The target was a putative nickel-responsive regulator from the TACK group, possibly a single domain of it.

Target sequence: MPIISLSIPRELLYKIDRYIRERGYFSRSEMFRDAIRNLIEEAEYMSRERISSTIMITYDKDNLSVSKVISRLNHEYNDIIIESIHRHLGNEYCIDILIAEGERERIADLLRKVRGIHGVYHIKHMFIPLE

Starting minibinder sequence: GESLLDNLEKVEVEKQEIEYNPNLLVFAFDLPYDGKDATIFLLYDKKTKKYHIAYYIDNEEVEFFEEEKKEIEEFIKKALKKVGIDLKGIF

Computed backbone of the complex, before any changes:
Amino acid sequence: MPIISLSIPRELLYKIDRYIRERGYFSRSEMFRDAIRNLIEEAEYMSRERISSTIMITYDKDNLSVSKVISRLNHEYNDIIIESIHRHLGNEYCIDILIAEGERERIADLLRKVRGIHGVYHIKHMFIPLE
Amino acid sequence: GESLLDNLEKVEVEKQEIEYNPNLLVFAFDLPYDGKDATIFLLYDKKTKKYHIAYYIDNEEVEFFEEEKKEIEEFIKKALKKVGIDLKGIF
């Protein structure tokens, strides 16, 4: 297994070590391998003209501003959103699952809009190559 | 701690079929876990046999690796069998 050395700014390294602790990684090497693998897989997937993406958005069930933004995105991107699933996640939270299929640039635009939603707890994003 | 399999009898399974992509299935598995509410999602493409798993305890996503993934996959397989669903070739 080859070994590489990286020079990382102090402030970024602090954030990396915090992320490692928060996500339960056992080492910096584990986190970097996982991050780089995911980045390479995403780059290879995004080179395709048409892609499939699944976006999971968690938020407080009482946060009406998040729910309104998600409703607007469902309408604005109805050309690529093939399914929108809304359900409770435990007693106090909601999760919306947006399943999109379409042109790479259109889906990337949707992802940027979702990542800009203020007040969400977490956003999870997965790619599936179209066959 | 508590094993996922300890709560298999309490799992509720929900299946969603996608009209515009009938090969894509979305399953939700709701169960009590460690005094909280756990939800596992399985996104499965039955044509390609590719899948994704997302695991939440309340609103917090649970990070998992190879050993934990195997436990989650075993739980999913048993939970599906309990409700009469066989996803041939999965895992």

All structures and binding changes reported here were computed for each variant, not measured.

Variant 1 combined V26S and T39I on neighboring binder strands, where V26 had packed against target I85 and T39 against target L89. Introduced into the starting sequence, the pair produced a large loss in predicted binding, and no reliable pose emerged. Serine may have covered the nonpolar I85 poorly, or isoleucine may have crowded L89.

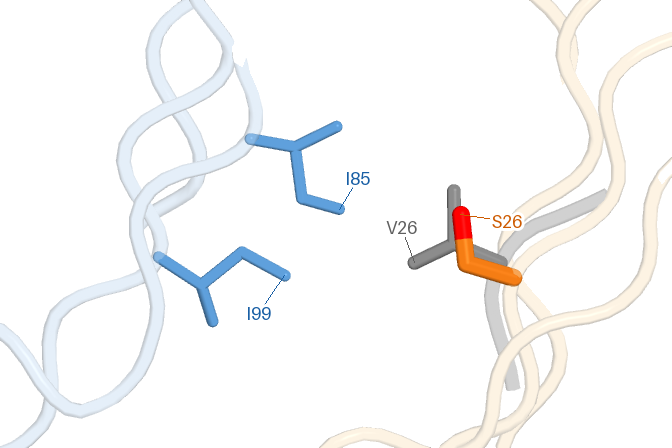
V26S beside target I85 and I99, with the old side chain in gray, the new one in orange and target residues in blue. In every panel, a dashed line is a polar contact in that particular model; the description keeps to bonds found in a majority of the models.

Variant 2 carried E14F, F41Y and N59H. Binder E14 had formed a salt bridge with target R87, F41 had contacted target M56, R87, L89, I95 and I97, and N59 had touched target Y93 and Y121. The modelled interface was far less stable and had no dependable geometry. Losing the charge pair, or pushing a hydroxyl into a largely hydrophobic patch, could each have contributed.

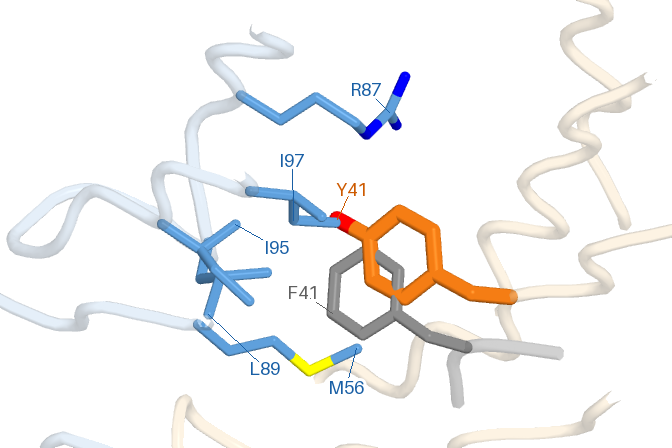
F41Y among target M56, R87, L89, I95 and I97.

Variant 3 made two loop substitutions, E61D and F65D. Binder E61 had packed against target K124 and formed a salt bridge with it, while F65 had no consistent target contact. With both adopted, the target was predicted to be held more tightly, and this variant became the parent sequence. The shorter D61 kept the salt bridge, and D65 also stayed clear of the target. The contacts did not explain the gain.

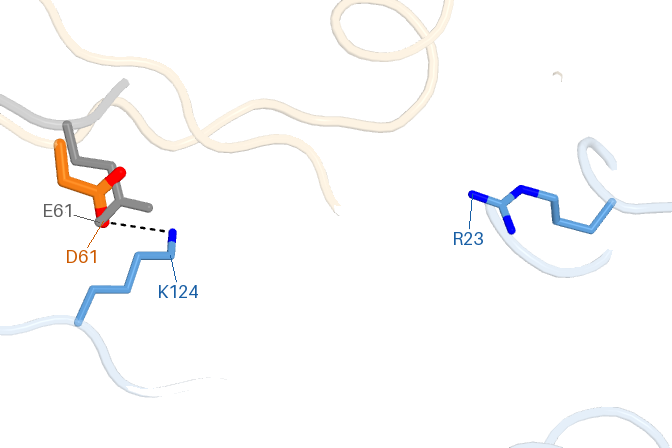
E61D with target R23 and K124.

Variant 4 introduced L24D, A28G and D58V. Binder L24 had rested on target I99 and I128, A28 on target R87, and D58 on target Y93. This form was predicted to perform far worse than the parent sequence and could not be placed with confidence. A carboxylate facing isoleucines was probably costly, and glycine may also have loosened the binder strand.

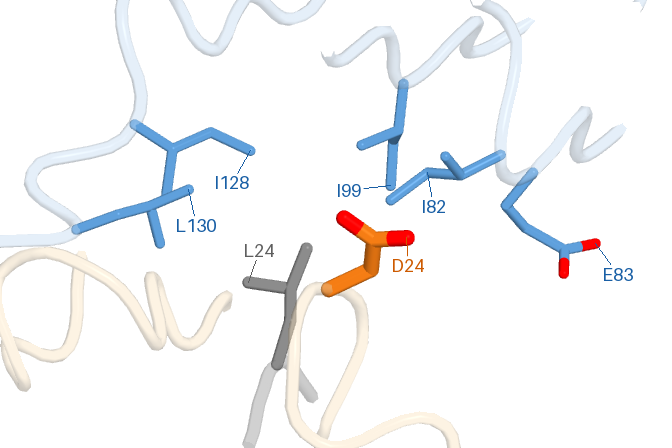
L24D near target I82, E83, I99, I128 and L130.

Variant 5 paired D30H with N59D. Binder D30 had made a salt bridge to target R87, and N59 had lain against target Y93 and Y121. The substitutions produced a large loss in computed binding, leaving the pose uncertain. Plausibly, the variant removed negative charge where arginine rewarded it and added it where aromatic rings offered little compensation.

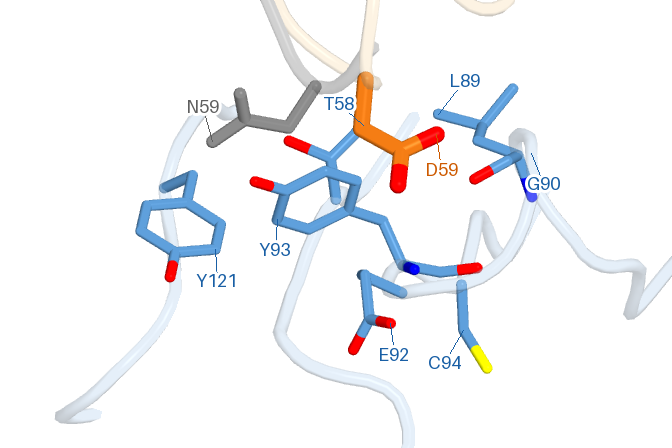
N59D near target T58, L89, Y93 and Y121.

Variant 6 comprised L43F, D58L and N59A. Binder L43 had touched target T54 and I128, D58 target Y93, and N59 target Y93 and Y121. The predicted interface was more stable, and all three substitutions entered the parent sequence. F43 packed against target T54, M56, I97 and M126. L58 remained on Y93, while A59 kept the tyrosine contacts and added a backbone hydrogen bond to target T58. Elsewhere, binder D61 regained packing on target K124, although binder I18 lost target I99 and binder Y56 lost target L89. The larger ring probably covered the hydrophobic sheet more fully, and the less polar loop may have suited the tyrosines, but no substitution was tested alone.

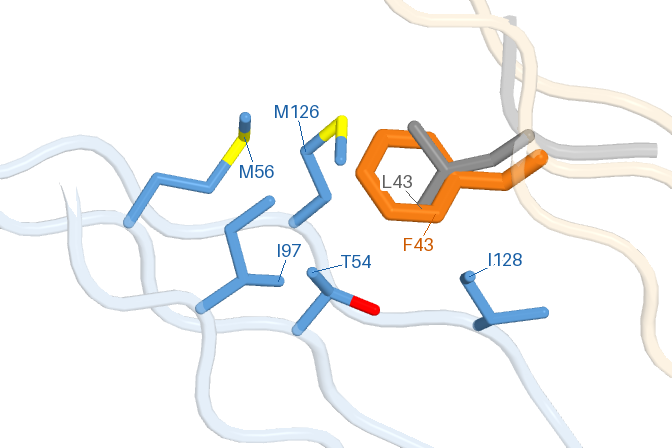
L43F among target T54, M56, I97, M126 and I128.

Variant 7 contained F43D and L58D. Binder F43 had covered target T54, M56, I97 and M126, and L58 had contacted target Y93. The target was expected to be held far more weakly, with no well-defined binding mode. Because earlier designs had accommodated D58, the likelier cause was replacing the ring at position 43 with a charge on a mostly nonpolar surface.

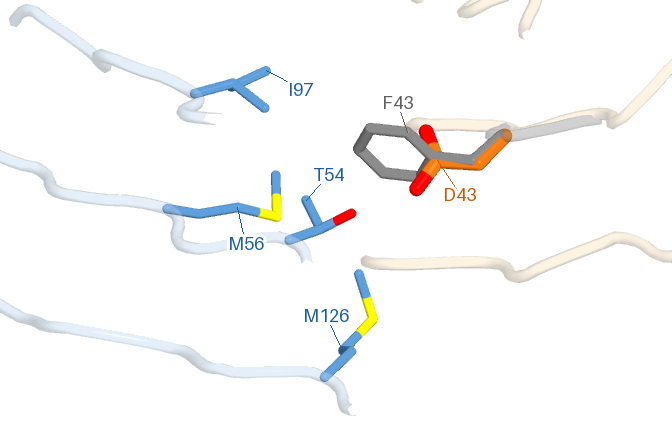
F43D facing target T54, M56, I97 and M126.

Variant 8 joined D30W and D61S. Binder D30 had paired with target R87, while D61 had formed a salt bridge with target K124 and packed against it and target H122. In the prediction, this form performed far worse than the parent sequence and did not dock reliably. Neither replacement could supply the negative charge for those salt bridges, which may account for the decline.

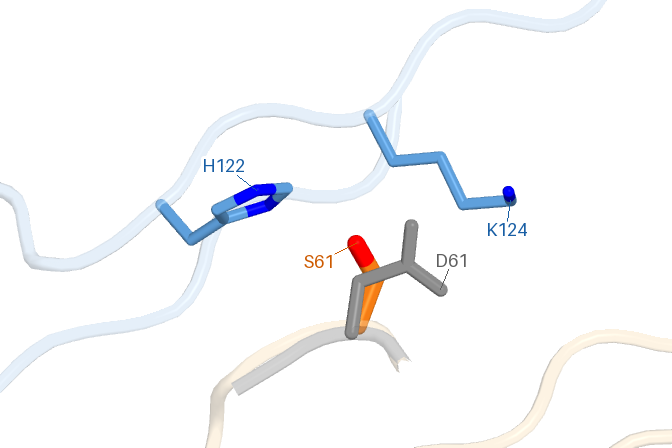
D61S beside target H122 and K124.

Variant 9 carried D30E, H52F and Y56L. Besides the salt bridge from binder D30 to target R87, the original residues had provided H52 packing on target M126 and I128, and Y56 packing on target M56, T58 and I95. The set produced a large loss in predicted binding and no trustworthy pose. All three substitutions kept some of the original chemistry, so a mismatch in reach or shape was possible, but its location was unresolved.

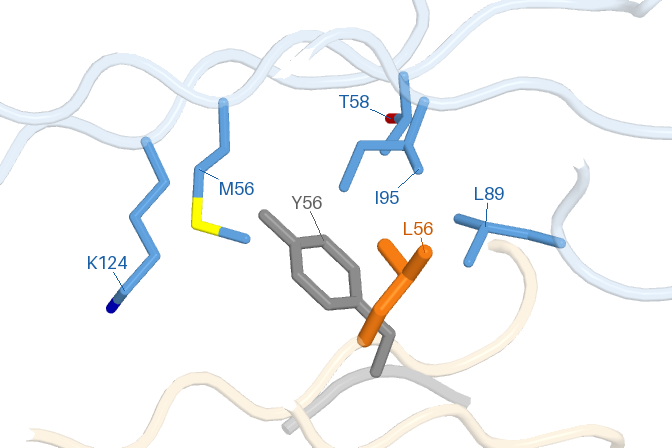
Y56L near target M56, T58, L89, I95 and K124.

Variant 10 combined D37L with F41Y. Binder D37 had touched target G90, and F41 had occupied the patch formed by target M56, R87, L89, I95 and I97. The computed interface was far less stable, and its arrangement was uncertain. The result echoed variant 2 and suggested that a hydroxyl was hard to bury here, although F41Y had other substitutions alongside it both times.

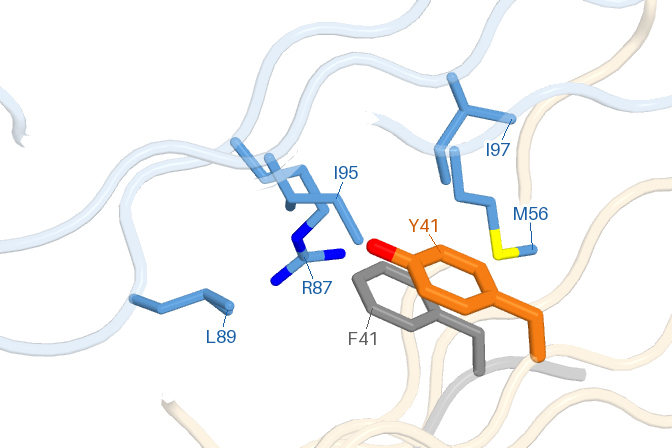
F41Y with target M56, R87, L89, I95 and I97.

Variant 11 introduced I18F and L24Q. Binder I18 had packed against target E83, and L24 against target I99. With these changes, the target was predicted to be held far more weakly, and no consistent pose was found. Glutamine, like aspartate before it, may have been too polar for I99, and the ring at position 18 may have fitted poorly.

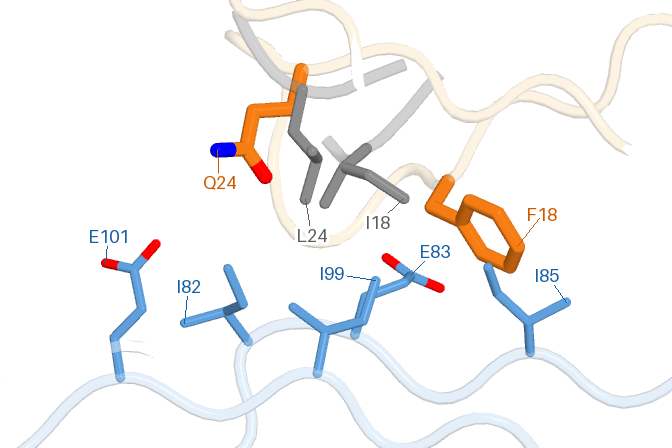
I18F and L24Q near target I82, E83, I85, I99 and E101.

Variant 12 paired F43E with A59D. Binder F43 had lain on target T54, M56, I97 and M126. A59 had contacted target Y93 and Y121 and hydrogen-bonded through its backbone to target T58. This form was modelled as binding far worse than the parent sequence, without a credible pose. Both substitutions put carboxylates against uncharged surfaces, probably at a cost in shedding water.

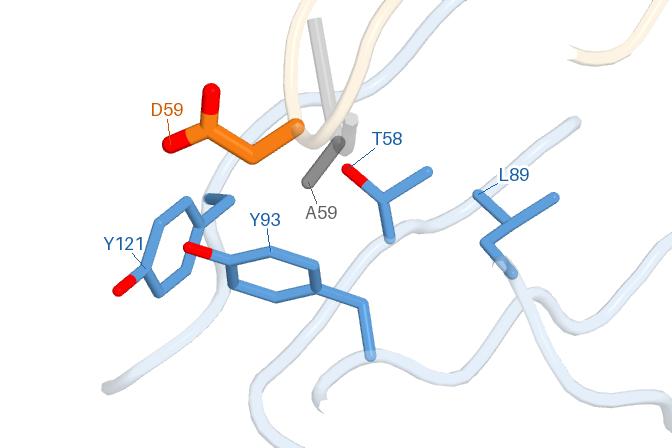
A59D near target T58, L89, Y93 and Y121.

Variant 13 made the substitutions I18D and A59D. Binder I18 had contacted target E83, and A59 target T58, Y93 and Y121. Together they produced a large loss in predicted binding, and the binder could not be positioned reliably. D18 may have been repelled by E83, while D59 again brought a charge to the tyrosines.

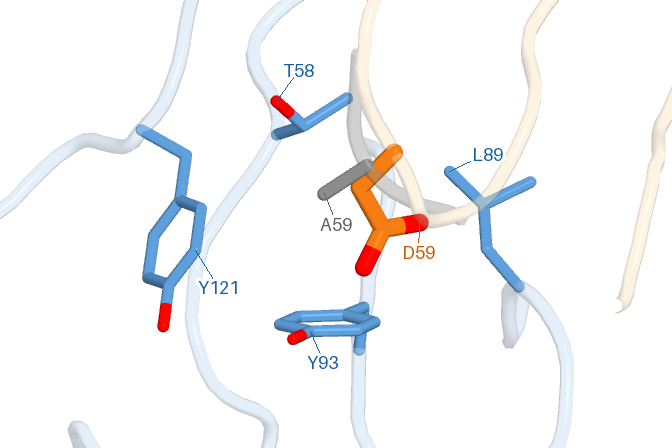
A59D beside target T58, L89, Y93 and Y121.

Variant 14 comprised N21Y, A28R and A59L. Binder N21 had only grazed target I82, as A28 had target R87, whereas A59 had sat against target T58, Y93 and Y121. The modelled interface was far less stable and lacked a settled geometry. Every substitution added bulk, so crowding was plausible, and the new arginine may also have been repelled by R87.

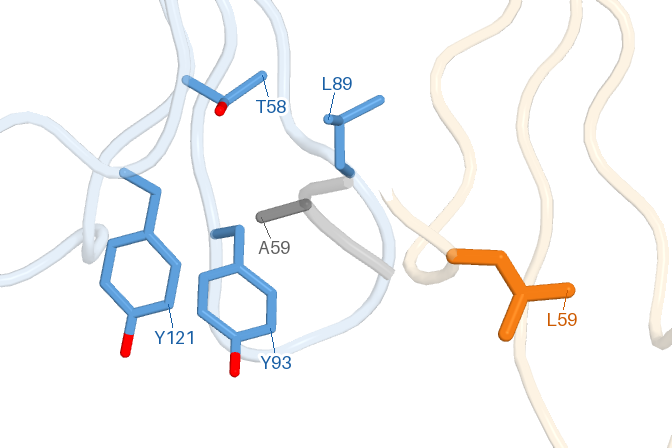
A59L near target T58, L89, Y93 and Y121.

Variant 15 combined I18D and A28N. Binder I18 had rested on target E83, and A28 had made marginal contact with target R87. The target was expected to be held far more weakly, and the pose was again unresolved. Repulsion between D18 and E83 would fit both this result and variant 13, although asparagine may also have disturbed the binder strand.

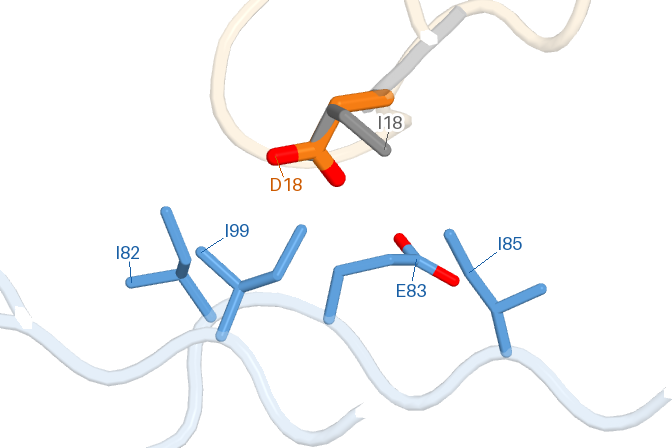
I18D near target I82, E83, I85 and I99.

Variant 16 carried Q16Y and H52M. Binder Q16 had packed against target I85, and H52 against target M126 and I128. This form was predicted to perform better than the parent sequence and replaced it. Y16 kept the I85 contact and added a hydrogen bond to target R87, while M52 packed against M126. Binder I18 also recovered target I99, and binder K50 formed a hydrogen bond to the backbone of target E131. Tyrosine plausibly suited a site with adjacent nonpolar and polar partners, and flexible methionine may have adapted well to M126, but their contributions could not be separated.

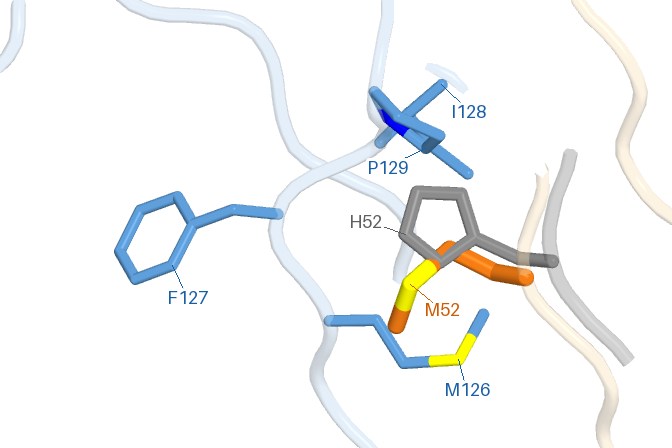
H52M beside target M126, F127, I128 and P129.

Variant 17 joined N21D and L58Y. Binder N21 had hydrogen-bonded to target E101, and L58 had packed against target Y93. The pair produced a large loss in computed binding, with no dependable pose. Aspartate would have replaced a hydrogen-bond donor with a like charge next to E101, and tyrosine may have been too large for the binder loop.

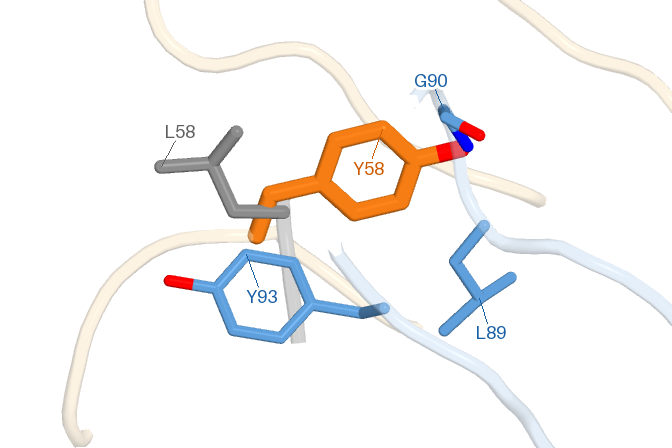
L58Y near target L89, G90 and Y93.

Variant 18 introduced E14I, E19D and F41L. Binder E14 had formed a salt bridge with target R87, E19 had brushed target E83, and F41 had contacted target M56, R87, L89, I95 and I97. The predicted interface was less stable, and the parent sequence was retained. I14 hardly reached R87, D19 made no persistent contact, and L41 kept only I97. Binder K47 gained a salt bridge to target E131 and M52 reached target F127, while binder K50 lost its hydrogen bond. The missing R87 salt bridge and the reduced hydrophobic coverage probably outweighed the additions.

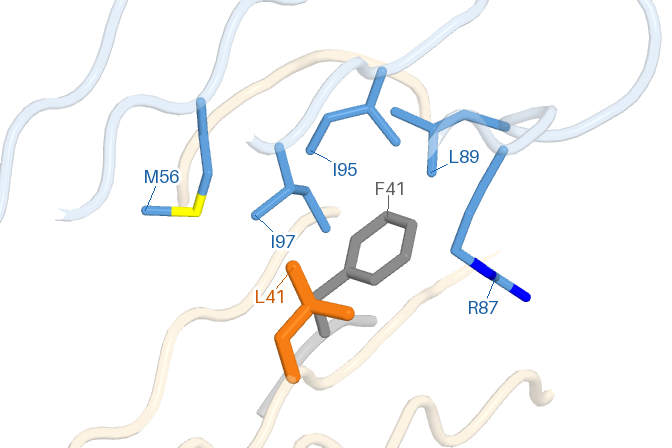
F41L among target M56, R87, L89, I95 and I97.

The best design overall was variant 16, which carried Q16Y, L43F, H52M, D58L, N59A, E61D and F65D. Its interface was modelled with confidence, and its predicted binding was far better than that of the starting design.

Final sequence: GESLLDNLEKVEVEKYEIEYNPNLLVFAFDLPYDGKDATIFLFYDKKTKKYMIAYYILAEDVEFDEEEKKEIEEFIKKALKKVGIDLKGIF

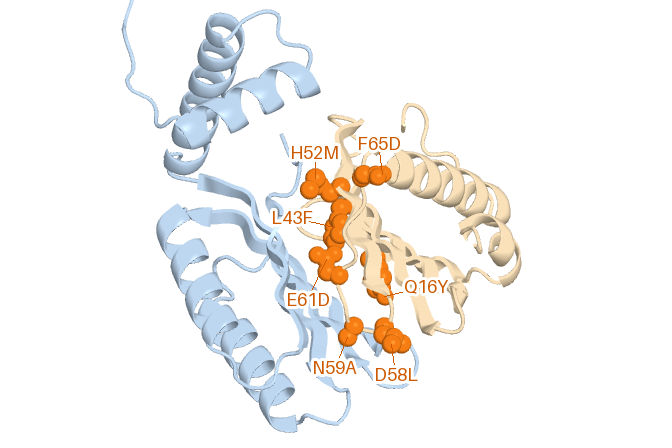
The final complex, with the target in pale blue, the binder in pale orange and side chains that differ from the start as orange spheres.

Since every variant changed several positions, the preferences of individual sites remained inferences. The predictions favored a hydrophobic binder face laid across the target's strands. Phenylalanines at binder positions 41 and 43 covered target M56, L89, I95, I97 and M126, supported by binder M52 and Y56. Aliphatic side chains at binder positions 18, 24 and 26 matched target I82, I85, I99 and I128. Against target Y93 and Y121, the favored binder loop had leucine at 58 and a small, uncharged residue at 59.

Around this core, the predictions favored complementary polar groups: binder E14, D30 and the Y16 hydroxyl for target R87, an acid at binder position 61 for target K124, and a hydrogen-bond donor at binder position 21 for target E101. They disfavored variants that put charged or polar groups on the hydrophobic core, placed acids beside target E83, E101 or the tyrosines, removed the salt bridges, or replaced the alanines at binder positions 28 and 59 with larger residues.